Antibody mutations at the surface of a DUF3253 domain

A helical tyrosine near the C-terminus of the target, a DUF3253 domain-containing protein from Fulvimarina, stood where a largely hydrophobic patch met the N-terminal loop. The binder was an antibody Fv, numbered sequentially along each chain. All structures and binding effects described here were computed, not measured.

Target: MDKPLELNAAEAVLLDRLFREGPVRTETPASARDLVEKDLARWADHQGLLEITELGRRSACVYKLV

Starting binder: VH: QVQLQESGPGLVKPSETLSLTCTVSGGSSSISDYIWGWIRQPPGKGLEWIGSIYDRDITFYNPSLKSRVTISVDTSKNQFSLKMNSMTAADTAVYYCARHGAVFTSEDSLRASLYFDYWGQGTLVTVSS VL: QSALTQPPSVSGAPGQRVAISCTGSSASSLGGYAIHWYQQLPRTAPKLLIYGNSNRPSGVPDRFSGSQSGTSASLVITGLQPEDEADYFCQSWDNTLLITVFGTGTKVTVL

Predicted structure:
């Protein structure tokens, strides 16, 4: 909608981990928050379990290509 | 060197379903490691992206065509396929399969961009009663 | 989808320089998007010519160059040769919507 989607390195690593391994309890809350804000991930519970969205899956495979 | 080859019928009746297959050969790449696309070109006109697929279940579709398009992969045959239902004369075009490549456009922030690095030769599909 | 607009045609004599522009629509201009370019020789499939605004794949002569400035991108052909007579398409990838957009195409004629 506005600027093209972009990630920093920590966000890209976390997104790839979600894509390969499924939901995780992350040690990088800033990166998790940024992925959620970008709709690439969502909170699966109230205690910090993060899971990938369908948009996140499409983005992850794009970033794996680079 | 990677090579792509489209196959399927050259003639489709109106309202019927187009079914095309792209066979990937050469190179060391597994079909599951890349994003693969379908593009079409009506005679004498421009290029229109139809959709793309990663592995077997992550699809990307042109919003204007999404309702009638399905793209799938057969990893055992190193093939991916296009089905497009409800064909009309406006769908007469050369259909290309292609492989995506990717690049980052900024070093500080990872903004990805996809392009098409290898193309099939194309197959003409005519929709005629 | 927002089109990428190109001039319908450009022409030049052998040895001359031609430039092809690629501009976004008002709503989805080129800001932040990389532009890729394809050459389509008569009755053939498109071939990647430039990717990521300015990168040439192996085998593409250095007389082909690309650049991008804000809302517009340009493909430049120097030392124009008869075999450069073809259609040229720009293309972008919307990394938010995850869609591909092609330009309207430009026919290059060598006089």
């Amino acid at each position: 909608m506005d600027k093209p989607l972009e990630l920093n390195a920590a966000e890209a690593v976390l997104l790839d981990r979600l894509f390969r391994e499924g939901p995780v309890r992350t040690e990088t809350p800033a990166s998790a928050r940024d992925l959620v804000e970008k709709d690439l991930a969502r909170w699966a519970d109230h205690q910090g379990l993060l899971e990938i969205t369908e948009l996140g899956r499409r983005s992850a495979c794009v970033y794996k290509l680079v | 060197q990677v090579q792509l080859q489209e196959s399927g019928p050259g003639l489709v009746k109106p309202s019927e379903t187009l079914s095309l297959t792209c066979t990937v050969s050469g190179g060391s790449s597994s079909i599951s490691d890349y994003i693969w696309g379908w593009i079409r070109q009506p005679p004498g006109k421009g290029l229109e992206w139809i959709g793309s697929i990663y592995d077997r279940d992550i699809t990307f579709y042109n919003p204007s065509l999404k309702s009638r398009v399905t793209i799938s992969v057969d990893t055992s045959k190193n093939q991916f396929s296009l089905k497009m239902n409800s064909m009309t004369a406006a769908d007469t075009a050369v259909y290309y399969c292609a492989r995506h490549g990717a690049v980052f456009t900024s070093e500080d922030s990872l903004r990805a961009s996809l392009y098409f690095d290898y193309w099939g030769q194309g197959t003409l599909v005519t929709v005629s009663s | 989808q927002s089109a990428l607009t190109q001039p319908p045609s450009v022409s030049g004599a052998p040895g001359q320089r031609v430039a092809i522009s690629c501009t976004g629509s008002s709503a989805s201009s080129l800001g932040g998007y990389a532009i890729h370019w394809y050459q389509q020789l008569p009755r053939t499939a498109p071939k990647l010519l430039i990717y990521g605004n300015s990168n040439r794949p192996s085998g593409v002569p250095d007389r082909f160059s690309g650049s991008q400035s804000g809302t517009s991108a340009s493909l430049v052909i120097t030392g124009l040769q008869p075999e450069d007579e073809a259609d040229y398409f720009c293309q972008s990838w919307d990394n938010t919507l995850l869609i591909t957009v092609f330009g309207t195409g430009t026919k290059v004629t060598v006089l």

Heavy CDR-H3 met that tyrosine, target Tyr63, and reached the loop around Glu6. CDR-H1 and CDR-H2 covered target Phe19 and the helix from Arg57 to Leu65, while the light chain mainly met Lys3 to Leu5. Each candidate was compared with the baseline, the best design so far.

Under heavy A112S, interaction with the target was predicted to be strongly disfavoured. The alanine had rested against target Tyr63, whereas serine only grazed Val62, Tyr63 and Val66, and heavy Tyr34 lost target Leu65. A hydroxyl probably suited this nonpolar spot less well than a methyl group.

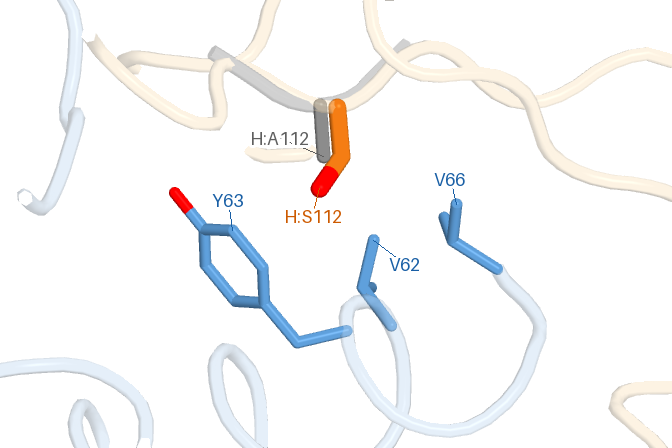
Heavy A112S beside target Val62, Tyr63 and Val66, with the old side chain gray, the new one orange and target residues blue. Each close-up shows one of several predicted models, with close polar atoms joined by dashes; the text goes by what most predictions agree on, which may be fewer bonds.

Under heavy A102S, the modelled interface became neither stronger nor weaker. Serine kept the alanine's contacts with target Leu65 and Val66 and added a hydrogen bond to the Val62 backbone, while light Thr96 lost one to the target Lys3 backbone. These changes may have offset each other, and the baseline stood.

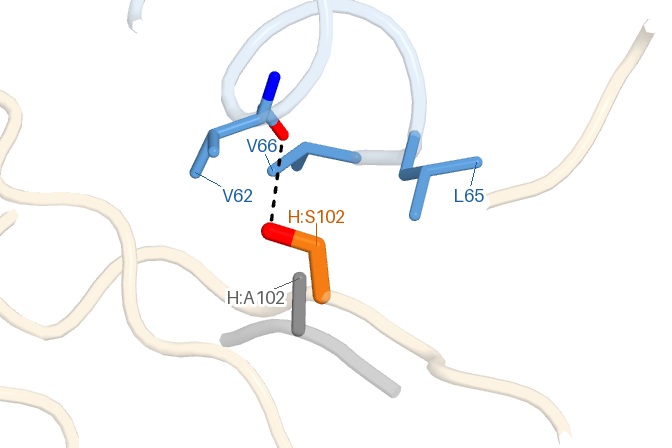
Heavy A102S beside target Val62, Leu65 and Val66.

Heavy F60Q was expected to lower affinity sharply. The phenylalanine had spanned target Arg58, Cys61 and Val62, and no reliable complex was obtained with glutamine. A flexible amide was presumably a poor substitute for a broad hydrophobic ring.

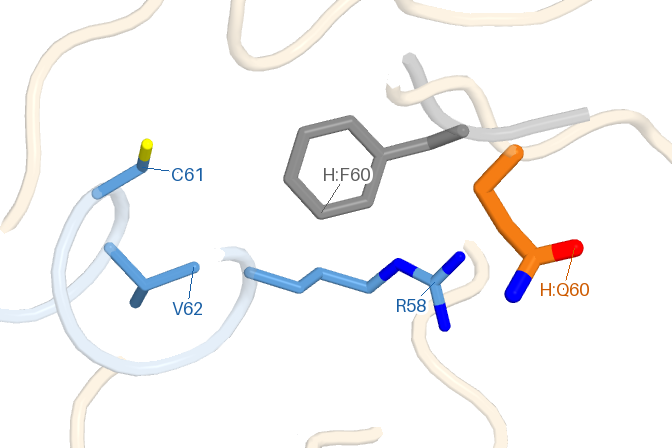
Heavy F60Q beside target Arg58, Cys61 and Val62.

When heavy I58T/L114I was introduced, the computed verdict was severe impairment. Heavy Ile58 had lain against target Phe19, Arg57 and Arg58, and heavy Leu114 against target Val62. The candidate could not be placed with confidence. Either the smaller, polar threonine or the shifted branch point of isoleucine could have spoiled the fit.

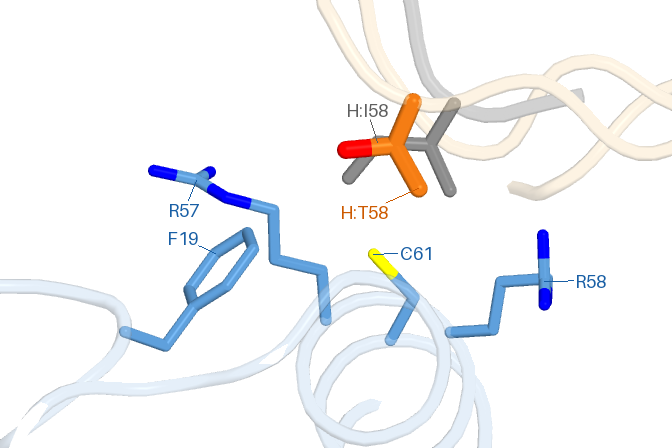
Heavy I58T beside target Phe19, Arg57, Arg58 and Cys61.

With heavy A102E/S109R, the binder appeared in prediction to bind far less tightly. The original residues had touched target Leu65 and Val66, and target Glu6, respectively; no dependable binding mode remained. Position 102 had accepted serine, so glutamate may have been too large or too charged for its hydrophobic neighbours, although the arginine could also have contributed.

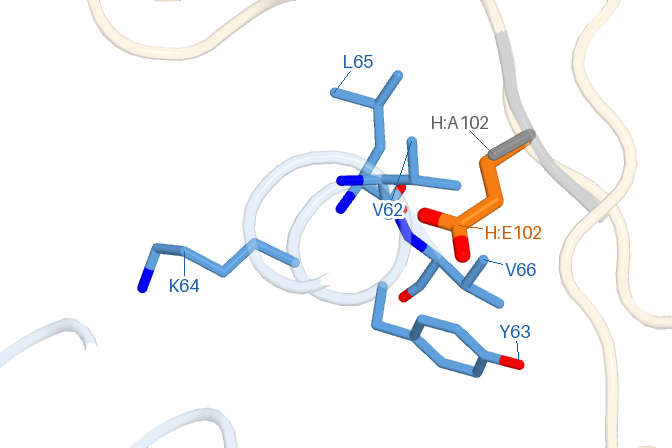
Heavy A102E, laid onto the earlier design's pose, beside target Val62 through Val66.

Under heavy S109G/R111F, modelled interaction was heavily disfavoured. Phenylalanine retained the arginine's contact with target Pro4 and removed a positive charge near Lys3, but gave up the salt bridge to Glu6, which glycine scarcely reached. Heavy Tyr34 and Ala102 also lost target Leu65 and Val66, respectively. Releasing Glu6 was a plausible cause, though neither mutation was tested alone.

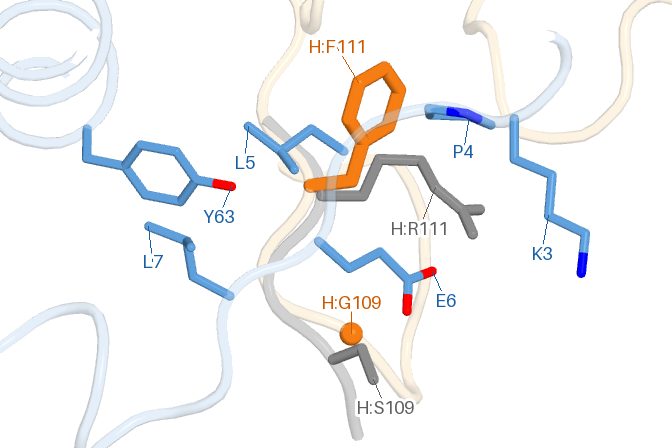
Heavy S109G/R111F beside target Lys3 through Leu7 and Tyr63.

Under heavy Y54R, the predicted interface became much weaker. Tyrosine had covered target Phe19 and Cys61, and arginine yielded no credible complex. The mutation probably sacrificed aromatic packing while bringing positive charge to an already basic helix.

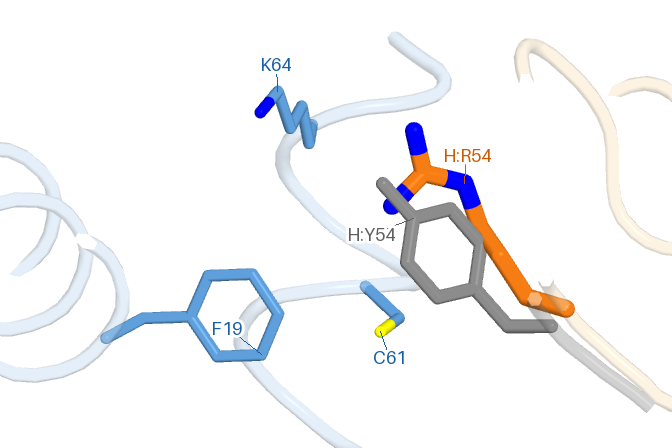
Heavy Y54R beside target Phe19, Cys61 and Lys64.

Heavy S109H with light W93F was expected to raise affinity. Histidine kept the serine's contact with target Glu6, and phenylalanine settled against target Val62, which tryptophan had only brushed. Light Tyr33 also gained contact with target Met1 and a hydrogen bond to the Asp2 backbone. The smaller ring may have fitted Val62 better, but credit could not be divided. Both mutations were carried into the new baseline.

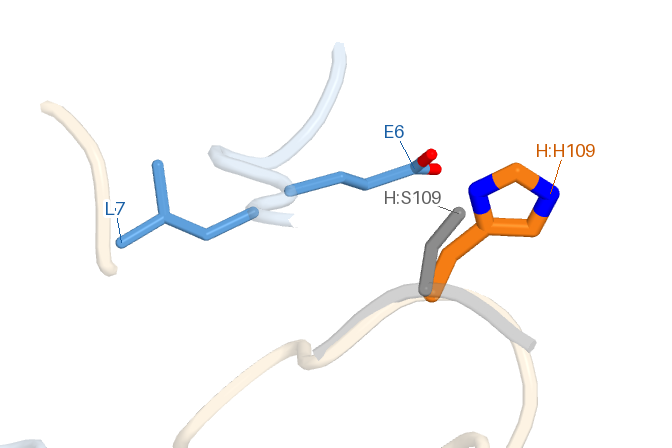
Heavy S109H beside target Glu6 and Leu7.

For heavy I35P with light G32P, the computed verdict was major impairment. Heavy Pro35 kept target Leu65 but lost the isoleucine's contacts with Cys61 and Val62, and heavy Tyr34 and Ala102 lost target Leu65 and Val66, respectively. Light Pro32 met target Pro4 more fully than glycine had, and heavy Ile58 gained target Cys61. Lost helix coverage or proline's backbone constraints may have outweighed those gains.

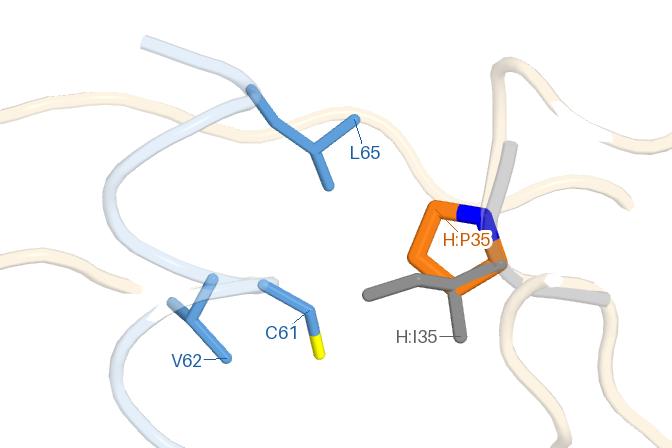
Heavy I35P beside target Cys61, Val62 and Leu65.

With heavy L110W, modelled binding appeared far less tight. The backbone hydrogen bonds to target Leu7 and Tyr63 survived, but side-chain packing against Leu7 did not. Heavy Thr59 and light Tyr33 lost hydrogen bonds to target Arg58 and Asp2, respectively, suggesting that the bulky indole had shifted the wider interface.

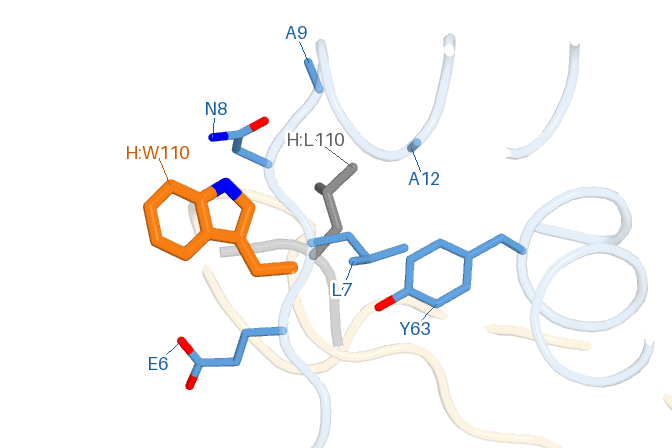
Heavy L110W beside target Glu6 through Ala9, Ala12 and Tyr63.

Under heavy R111K, interaction was predicted to be strongly disfavoured. Lysine preserved the salt bridge to target Glu6 but lost Pro4. Light Tyr33 released target Met1 and Asp2, and heavy Tyr34 released target Leu65, although light Leu98 gained target Leu5. Charge alone seemed insufficient: arginine had engaged both Pro4 and Glu6, whereas lysine and the earlier phenylalanine each held only one.

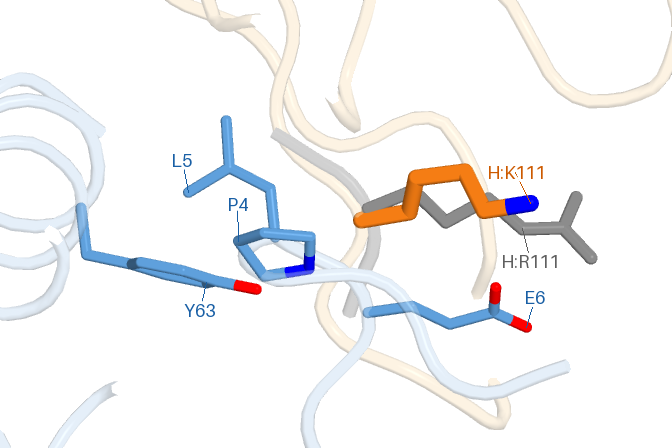
Heavy R111K beside target Pro4, Leu5, Glu6 and Tyr63.

Under heavy I35V with light L98F, the computed interface became weaker. Phenylalanine extended the leucine's contact with target Arg58 to Leu55, Ser59 and Val62, but valine, like proline before it, lost target Cys61 and Val62. Heavy Tyr34 lost target Leu65, and light Thr96 lost its hydrogen bond to the target Leu5 backbone. Shortening heavy position 35 may have cost more than the ring supplied.

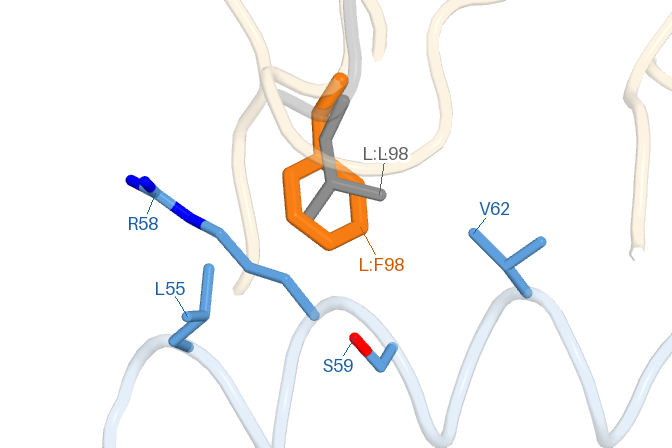
Light L98F beside target Leu55, Arg58, Ser59 and Val62.

Heavy Y54D with light N95E was expected to lower affinity greatly. The tyrosine had covered target Phe19 and Cys61, while the asparagine had touched target Pro4 and Leu5 and hydrogen-bonded to the Leu5 backbone. No trustworthy complex emerged. Both charges had now fared badly at heavy position 54, consistent with a need for the ring, although glutamate's lack of a side-chain hydrogen donor offered another explanation.

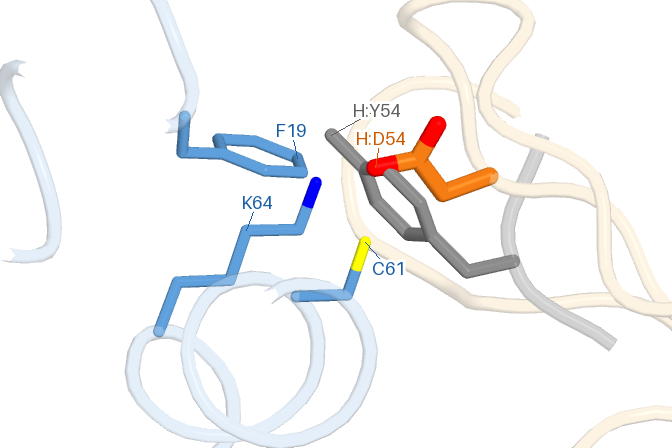
Heavy Y54D beside target Phe19, Cys61 and Lys64.

When heavy F116L was introduced, the predicted verdict was improvement. Neither residue touched the target consistently, and light Thr96 lost its hydrogen bond to the target Leu5 backbone, so the contacts did not explain the gain. An indirect effect on CDR-H3 was possible. The mutation joined the baseline.

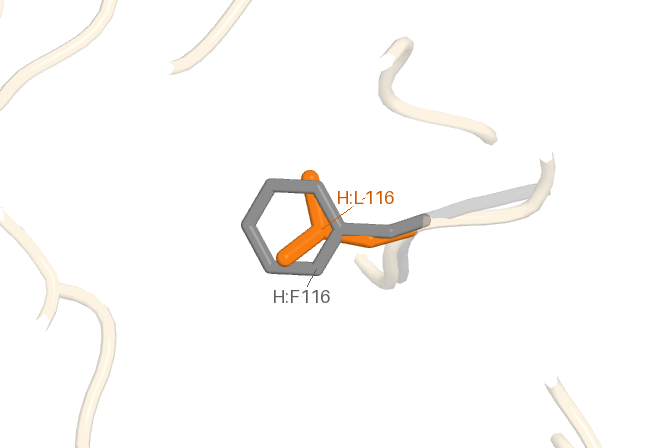
Heavy F116L, with no target residue close enough to be drawn.

With heavy L114A and light G31A, the binder appeared by computation to bind much less tightly. The leucine had contacted target Val62, while the glycine had only skimmed target Asp2 and Pro4. The resulting complex was too uncertain to interpret. Alanine may have left a gap beside Val62, but the light mutation could not be excluded.

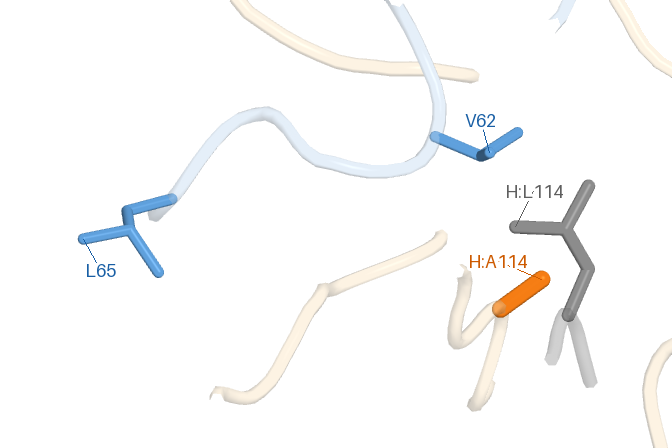
Heavy L114A beside target Val62 and Leu65.

Under heavy D57L with light G31P, modelled interaction was sharply disfavoured. The aspartate's salt bridge to target Arg57 vanished, as did the glycine's faint contacts with target Asp2 and Pro4. Neither replacement engaged the target steadily, though heavy Leu110 gained target Asn8. The lost charge pair was a likely cost, possibly compounded by stiffening of the light loop.

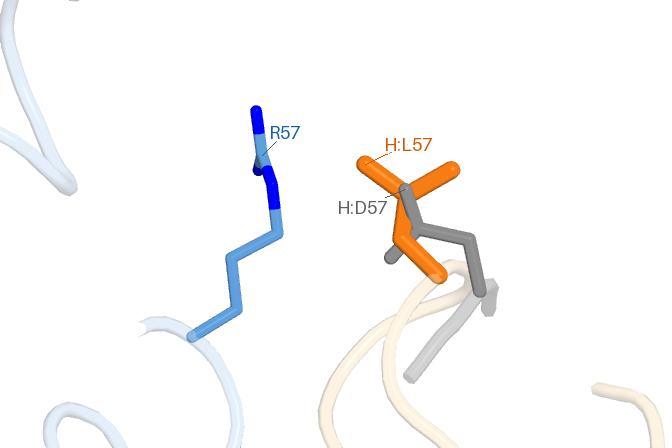
Heavy D57L beside target Arg57.

The best design carried heavy S109H/F116L and light W93F. It was predicted to bind far better than the starting binder, with a confidently modelled interface.

Final binder: VH: QVQLQESGPGLVKPSETLSLTCTVSGGSSSISDYIWGWIRQPPGKGLEWIGSIYDRDITFYNPSLKSRVTISVDTSKNQFSLKMNSMTAADTAVYYCARHGAVFTSEDHLRASLYLDYWGQGTLVTVSS VL: QSALTQPPSVSGAPGQRVAISCTGSSASSLGGYAIHWYQQLPRTAPKLLIYGNSNRPSGVPDRFSGSQSGTSASLVITGLQPEDEADYFCQSFDNTLLITVFGTGTKVTVL

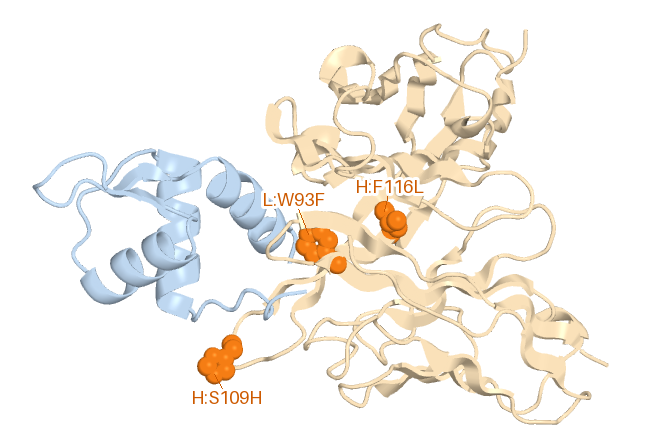
The final complex, with the target pale blue, the binder pale orange and side chains that differ from the start as orange spheres.

Overall, the predictions favoured close hydrophobic coverage of target Phe19 and Cys61 to Val66: aromatic rings at heavy 54 and 60, a small nonpolar residue at heavy 112, and alanine or serine at heavy 102. Aliphatic heavy Ile35, Ile58 and Leu114 were retained, on evidence from paired mutations only. At the N-terminal loop, the models preferred heavy Leu110 against target Leu7 and heavy Arg111 across target Pro4 and Glu6. They also supported keeping heavy Asp57 opposite target Arg57 and light Asn95 at the target Leu5 backbone, again from paired changes. Heavy His109 with light Phe93 was favoured as a combination, and heavy Leu116 without steady target contact. Changes to avoid, by prediction, were charged or polar replacements for the contacting rings, shortened aliphatic contacts, extra bulk at heavy 110, and lysine in place of heavy Arg111.